User: The target is the putative damage-inducible protein DinB from Acidobacteriaceae.

Target sequence: MNTPSLTAEDLLAWNDATAESWHALASEHPSLLQIPCDIHNSTTVGQLLQHIVAAELRYAERLSDAPATDYASIPFATADEIFATHRRALEILKNLFQNPEFDWNREIEFPTLTAGKRRATRKAVFQHALLHSIRHYAQLATLARQHGIRPAPSDYLLLASSPA

Starting binder sequence: SDDIFNEDEDFGFVPGIPVKPAGSDEEIEVDIAILKMYSAETGKDYWMVFYFYEDGTIDLATFDTKEDAKADVISFIEKAQN

The two are predicted to dock like this:
Amino acid sequence: MNTPSLTAEDLLAWNDATAESWHALASEHPSLLQIPCDIHNSTTVGQLLQHIVAAELRYAERLSDAPATDYASIPFATADEIFATHRRALEILKNLFQNPEFDWNREIEFPTLTAGKRRATRKAVFQHALLHSIRHYAQLATLARQHGIRPAPSDYLLLASSPA
Amino acid sequence: SDDIFNEDEDFGFVPGIPVKPAGSDEEIEVDIAILKMYSAETGKDYWMVFYFYEDGTIDLATFDTKEDAKADVISFIEKAQN
């Protein structure tokens, strides 16, 4: 059975559209940031959102051989602060796509929480970073719904379609 | 068997799986991800599997259960390595 295919550009666009919908949701419902959370050592939704965007930025910096931004310095008091970090990360990633000299097959080292340092191609690190965000947004969707806040659909079809 | 799903209950990512496509003598590498998703339409969780090919194409599939998603990955690896 054939399955639908994505490009790396589609995956990046899906990640960005998902982040933007959560920016809008958290702006509409500021109390969302205070909802208790027990995911990935976060105590609130705001802290989990901080984790999502911090991971995006730090992976983007790692891909660019840039110094890692200090995790503790990444603000999460407001939706605008959180998603400003996302946009910084996205800008870095978009610039890498526009660079014809960037070797996506080159291996780099990256840290993990449980397995020590590991090596993977820049391409694999990029793919992991974007899916890491999407999986956390899926957890957040369940949690928000349990607290009476309904997230917008993040369907891939909406990303792949055009307005009529 | 346990490597693909080690990150946590909801997310697994394993780069560099060697596979040999049917009808080809050449091995390629495929990165594989499996992740738990949520459908706003149904209000239920579901699972996605991604296959990232060396030529930049990405195949995906969705499943109602983790067991079916894992079975797809196992079948893919077994079929492609034989």

All structures and outcomes discussed here are computed predictions, with no experimental test behind them.

In the starting design, binder D31 only grazes target K123, A124 and Q127, while binder D59 hydrogen-bonds to target S5. Explain what D31L/D59L does to predicted binding.

Model: It is predicted to impair binding severely, so the starting design remains the baseline. The variant has no reliable bound pose. Leucine cannot replace the hydrogen bond to S5, and both substitutions remove a negative charge, but their effects cannot be separated.

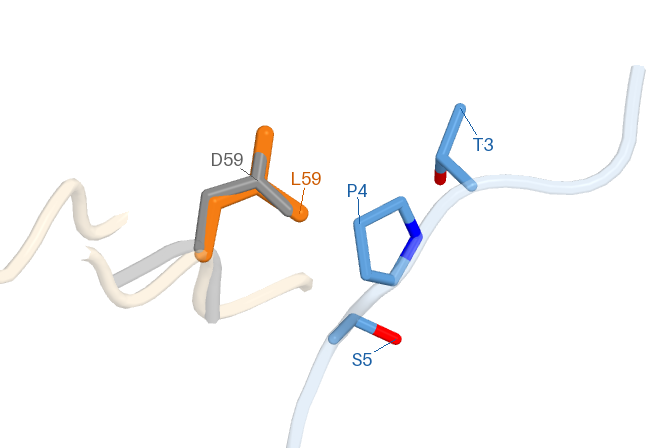
Binder D59L is shown near target T3, P4 and S5, with the old side chain gray, the new one orange and the target's residues blue. These views use one predicted model apiece and draw its polar contacts as dashes; a bond that most other predictions lack is treated as absent in the text.

User: Binder D10 hydrogen-bonds to target Q139, and binder F11 rests against target H128, L131, H132 and R135. Is D10S/F11R tolerated without loss of predicted affinity?

Model: No, much of the predicted affinity is lost, and the baseline stays. The complex cannot be modelled with confidence. Serine may be too short to reach Q139, and arginine trades a flat ring for a positive charge near target R135. Either could contribute.

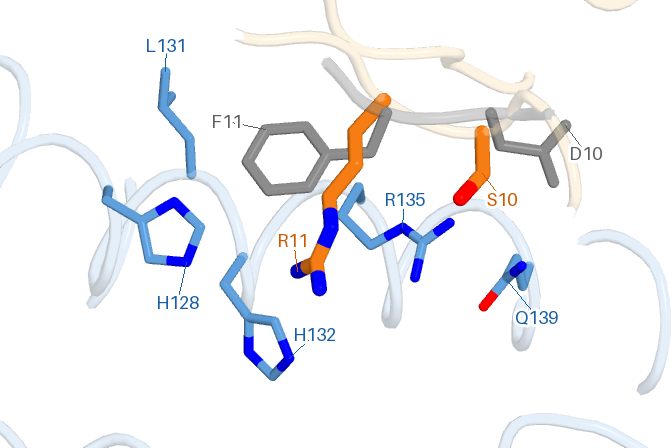
Binder D10S/F11R is overlaid on the baseline's pose, with target H128, L131, H132, R135 and Q139.

User: Binder F13 lies against target A124, Q127 and H128. Is F13W expected to be affinity-enhancing or affinity-reducing?

Model: It is expected to be reducing, so it is dropped. W13 only brushes those residues and target L131. Binder F11 also loses contact with target H132, although binder E54 gains a backbone hydrogen bond to target K123. The larger ring probably fits this patch less snugly and disturbs its neighbor.

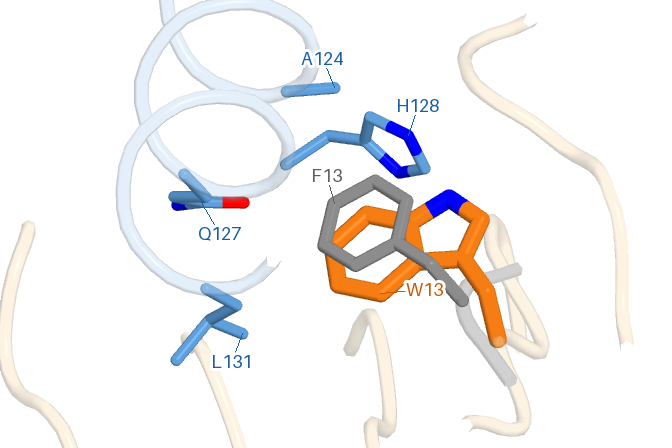
Binder F13W is shown with target A124, Q127, H128 and L131.

User: Consider K36Q, where the binder's lysine makes only faint contact with target A138. Does it raise, lower or preserve modelled binding?

Model: It lowers modelled binding, and the baseline keeps K36. No dependable pose emerges for the variant. The lysine's slight contact with the target does not explain the loss.

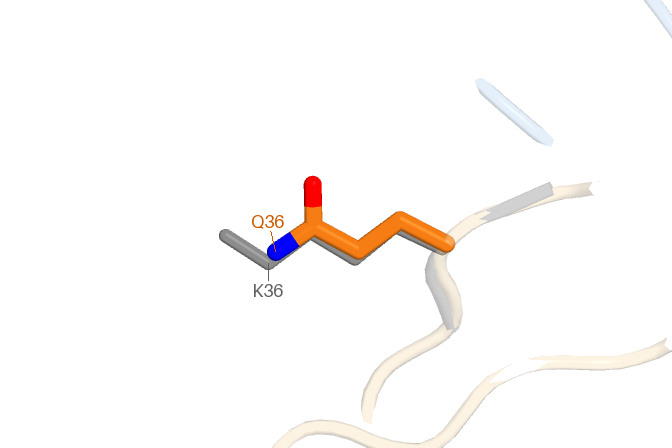
Binder K36Q is shown with no target residue close enough to be drawn.

User: Would you expect F13A, at the binder ring that meets target A124, Q127 and H128, to help the binder engage the target?

Model: No, it should hinder engagement greatly, so F13 stays. The prediction gives no trustworthy placement for the binder. A methyl group probably leaves most of the patch uncovered. Since tryptophan also does worse, the site seems to suit a ring of phenylalanine's size.

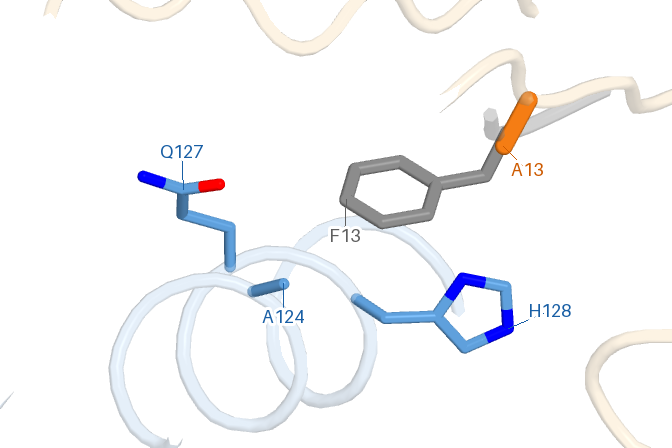
Binder F13A is shown with target A124, Q127 and H128.

User: Explain what F11Q does to predicted binding. It replaces the binder ring that contacts target H128, L131, H132 and R135.

Model: It sharply impairs predicted binding and is not kept. The binding mode becomes uncertain. A flexible, polar glutamine is probably a poor substitute for a broad ring face against the leucine and histidines. This also shows that changing position 11 can be damaging with binder D10 intact.

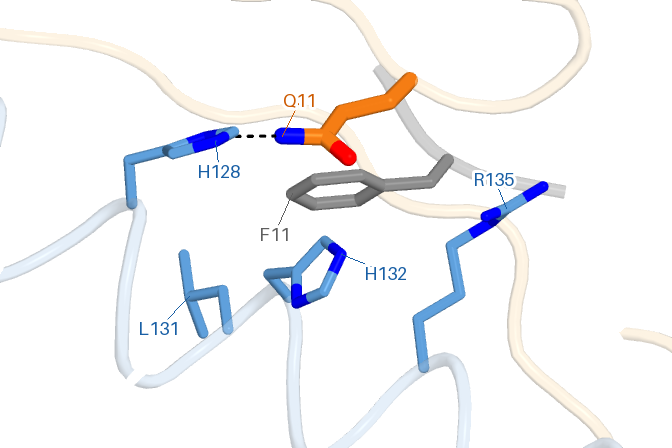
Binder F11Q is shown with target H128, L131, H132 and R135.

User: Is F11I, at the same binder position facing target H128, L131, H132 and R135, tolerated without loss of predicted affinity?

Model: No, predicted affinity falls steeply, again without a credible pose, and the baseline is unchanged. Hydrophobicity alone appears insufficient. Isoleucine is shorter and branched, and likely cannot lie across the histidines and arginine as an aromatic ring can.

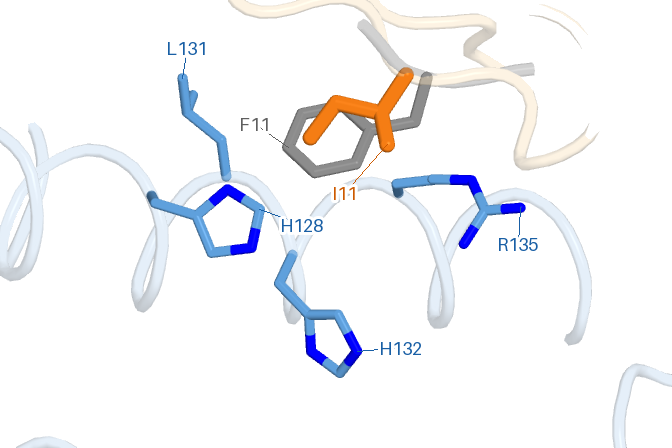
Binder F11I is shown with target H128, L131, H132 and R135.

User: Binder D59 hydrogen-bonds to target S5. Binder L60 makes a backbone-to-backbone hydrogen bond with target P4 and touches P4 and L6. Is D59N/L60Y expected to be affinity-enhancing or affinity-reducing?

Model: It is expected to be enhancing, and this variant becomes the baseline. N59 sits against target T3 instead of bonding to S5. Y60 keeps the leucine's interactions and adds target S5 and Y156, while binder A40 loses contact with target P153.

The tyrosine plausibly helps by spanning the target's N-terminal loop and Y156, though neither substitution is tried alone. The hydrogen bond from D59 appears dispensable here.

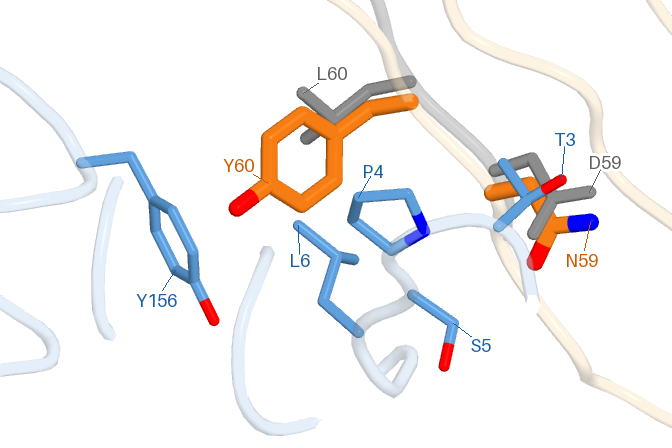
Binder D59N/L60Y is shown with target T3, P4, S5, L6 and Y156.

User: Consider L35E. In the baseline, this binder leucine nestles against target I134 and R135. Does the substitution raise, lower or preserve modelled binding?

Model: It lowers modelled binding by a wide margin, so L35 is retained. No convincing complex is predicted. Glutamate might in principle pair with R135, but the cost of burying a charge beside I134 and losing the leucine's nonpolar surface probably dominates.

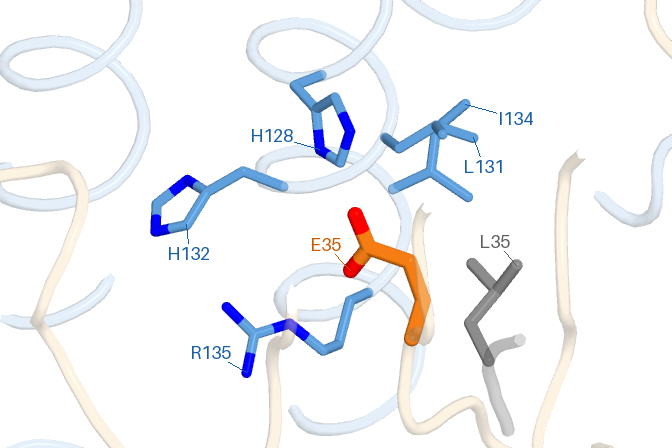
Binder L35E is shown with target H128, L131, H132, I134 and R135.

User: Would you expect F11G to help the binder engage the target? The binder's phenylalanine still meets target H128, L131, H132 and R135.

Model: No, it should strongly hinder engagement, and it is discarded. The binder's position on the target is unresolved. Glycine removes the side chain entirely and may also loosen the binder's first strand. The result fits the need for a ring suggested by glutamine and isoleucine.

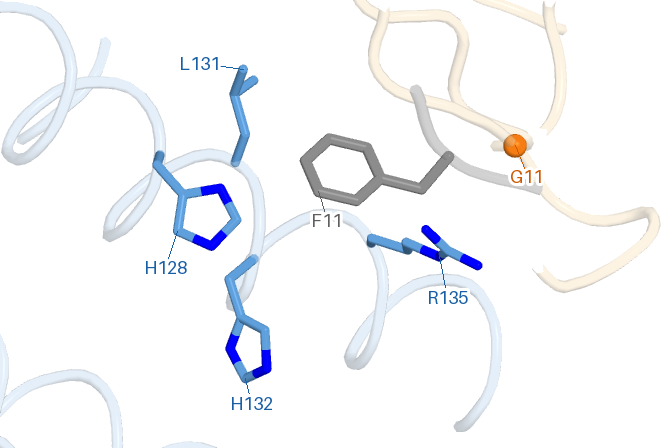
Binder F11G is shown with target H128, L131, H132 and R135.

User: Binder I58 shares a backbone hydrogen bond with target L6 and lies against L6 and T7. Explain what I58N does to predicted binding.

Model: It leaves predicted binding about unchanged, so the baseline keeps I58. N58 contacts target S5 and L6 and hydrogen-bonds to the backbone of L6. Elsewhere, binder D3 and F5 pick up target L113 and H128 respectively, while binder Y38 loses its hydrogen bond to target R145. These gains and losses may cancel, and the position evidently can accept a small polar residue.

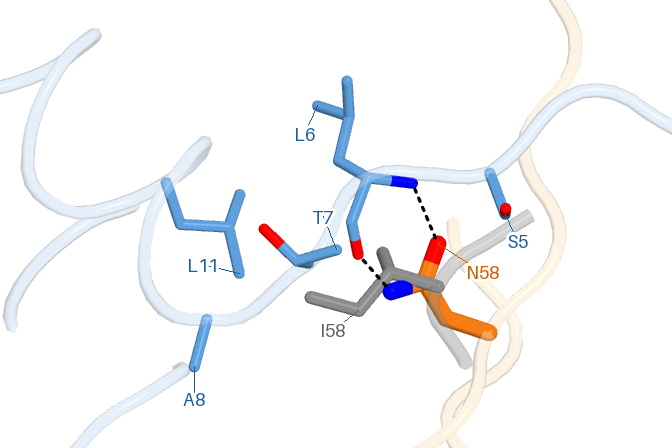
Binder I58N is shown with target S5, L6, T7, A8 and L11.

User: Binder D2 has no steady target contact, and binder T57 skims target S5 and L6. Binder F50 presses against target L6, W14 and L131, while binder I58 touches L6 and T7 and bonds to the L6 backbone. Is D2S/F50V/T57E/I58Q tolerated without loss of predicted affinity?

Model: No, the predicted loss is large, with no well-defined pose, and none of these substitutions carries forward. F50V is a reasonable suspect, because valine would leave a gap among hydrophobic residues, whereas position 58 has already accepted an amide. With all four changed together, that remains an inference.

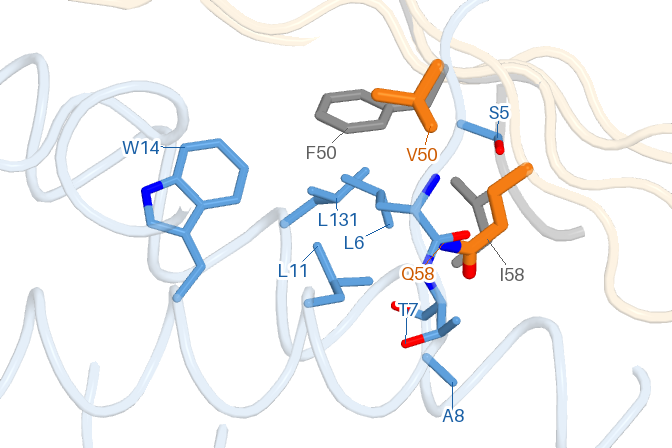
F50V and I58Q from this binder variant are overlaid on the baseline's pose, with target S5, L6, T7, A8, L11, W14 and L131.

User: Is F11Y, at the binder ring set against target H128, L131, H132 and R135, expected to be affinity-enhancing or affinity-reducing?

Model: It is expected to be enhancing, and Y11 joins N59 and Y60 in the baseline. Tyrosine stays against H128, L131 and R135 and adds a hydrogen bond to H128, though H132 drops out of contact in this model. It likely succeeds because it keeps the aromatic ring that the other replacements lack while giving the histidine a polar partner.

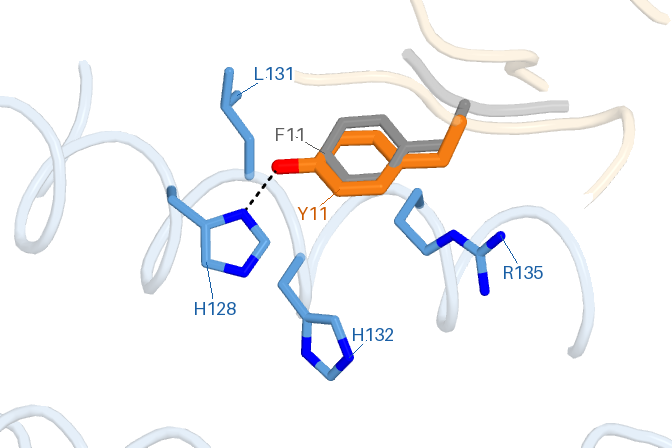
Binder F11Y is shown with target H128, L131, H132 and R135.

User: Consider I58W. The binder's isoleucine still touches target L6 and T7, with a backbone hydrogen bond to L6. Does the substitution raise, lower or preserve modelled binding?

Model: It raises modelled binding, and the baseline takes on W58. Tryptophan keeps those interactions, extends to target D10, L11 and Y156, and hydrogen-bonds to the backbone of T7. Binder D31 gains a salt bridge with target K123, and binder T57 settles against target S5. In exchange, binder N59 loses target T3, and binder Y60 loses its contact and backbone bond with target P4.

The indole probably fills space that both isoleucine and asparagine leave open, while its NH offers a hydrogen-bond donor.

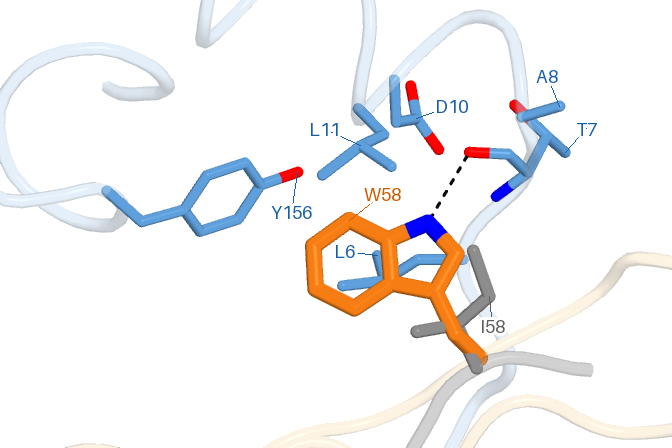
Binder I58W is shown with target L6, T7, A8, D10, L11 and Y156.

User: Binder M37 contacts target I134 and S154, while binder G12, E26 and K44 have no lasting contact with the target. Would you expect G12L/E26K/M37N/K44E to help the binder engage it?

Model: Yes, it should help, and the baseline takes all four substitutions. N37 rests against target S154 and hydrogen-bonds to both its side chain and its backbone. L12, K26 and E44 still make no steady target contact.

Binder D10 gains a salt bridge with target R135 and a hydrogen bond to target Q139, and binder L35 gains contact with target I134. Binder Y38 loses its hydrogen bond to target R145, and binder Y46 no longer lies against target D155.

An amide suits the exposed polar groups of this target loop, making M37N a plausible contributor. It is not isolated, however, and the others could act through the binder's fold or charge.

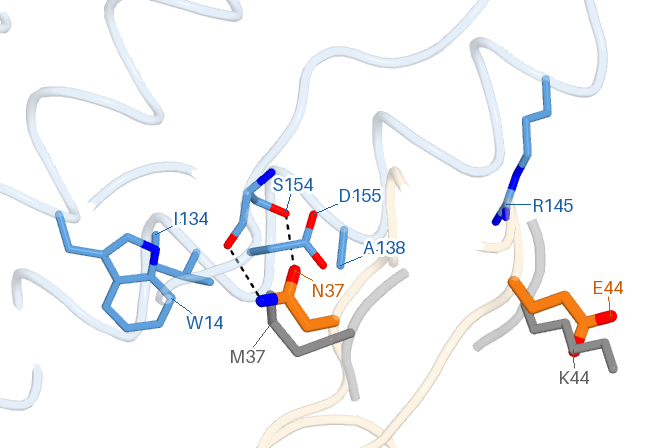
M37N and K44E from this binder variant are shown with target W14, I134, A138, R145, S154 and D155.

User: Which design is best overall?

Model: That last variant, which carries F11Y/G12L/E26K/M37N/K44E/I58W/D59N/L60Y. It is predicted to bind far better than the starting design, and its interface is modelled with confidence.

Final binder sequence: SDDIFNEDEDYLFVPGIPVKPAGSDKEIEVDIAILKNYSAETGEDYWMVFYFYEDGTWNYATFDTKEDAKADVISFIEKAQN

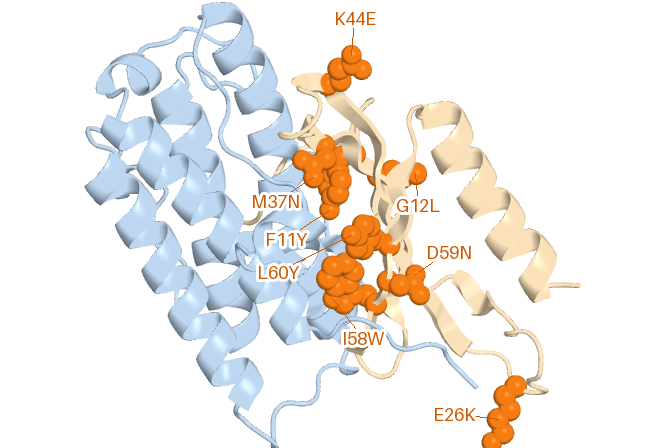
The whole final complex is shown with the target pale blue, the binder pale orange and the side chains that differ from the start as orange spheres.

User: What does this target want from a binder?

Model: The predictions favor aromatic and hydrophobic side chains along the target helix running from A124 to R135. Binder position 11 needs a ring, preferably tyrosine, which can hydrogen-bond to target H128. Position 13 does best with phenylalanine, and position 35 prefers leucine to glutamate. Binder M48, F50 and F52 cover the adjoining surface of target L11, W14 and L131, though none is varied alone.

Near the target's N-terminal loop and Y156, the models favor large aromatics: tryptophan at binder position 58, with its backbone bond to target L6, and probably tyrosine at 60.

Polar partners complete the modelled interface, with less direct evidence for each. Binder D8 and D10 pair with target R135, binder D31 with target K123, binder D45 with target R145, and binder N37 with target S154.

The predictions argue against a nonaromatic residue at binder position 11, a much smaller or larger one at 13, a negative charge at 35, and leucines at 31 and 59 together. They also disfavor K36Q, so even a residue at the fringe of the interface may matter.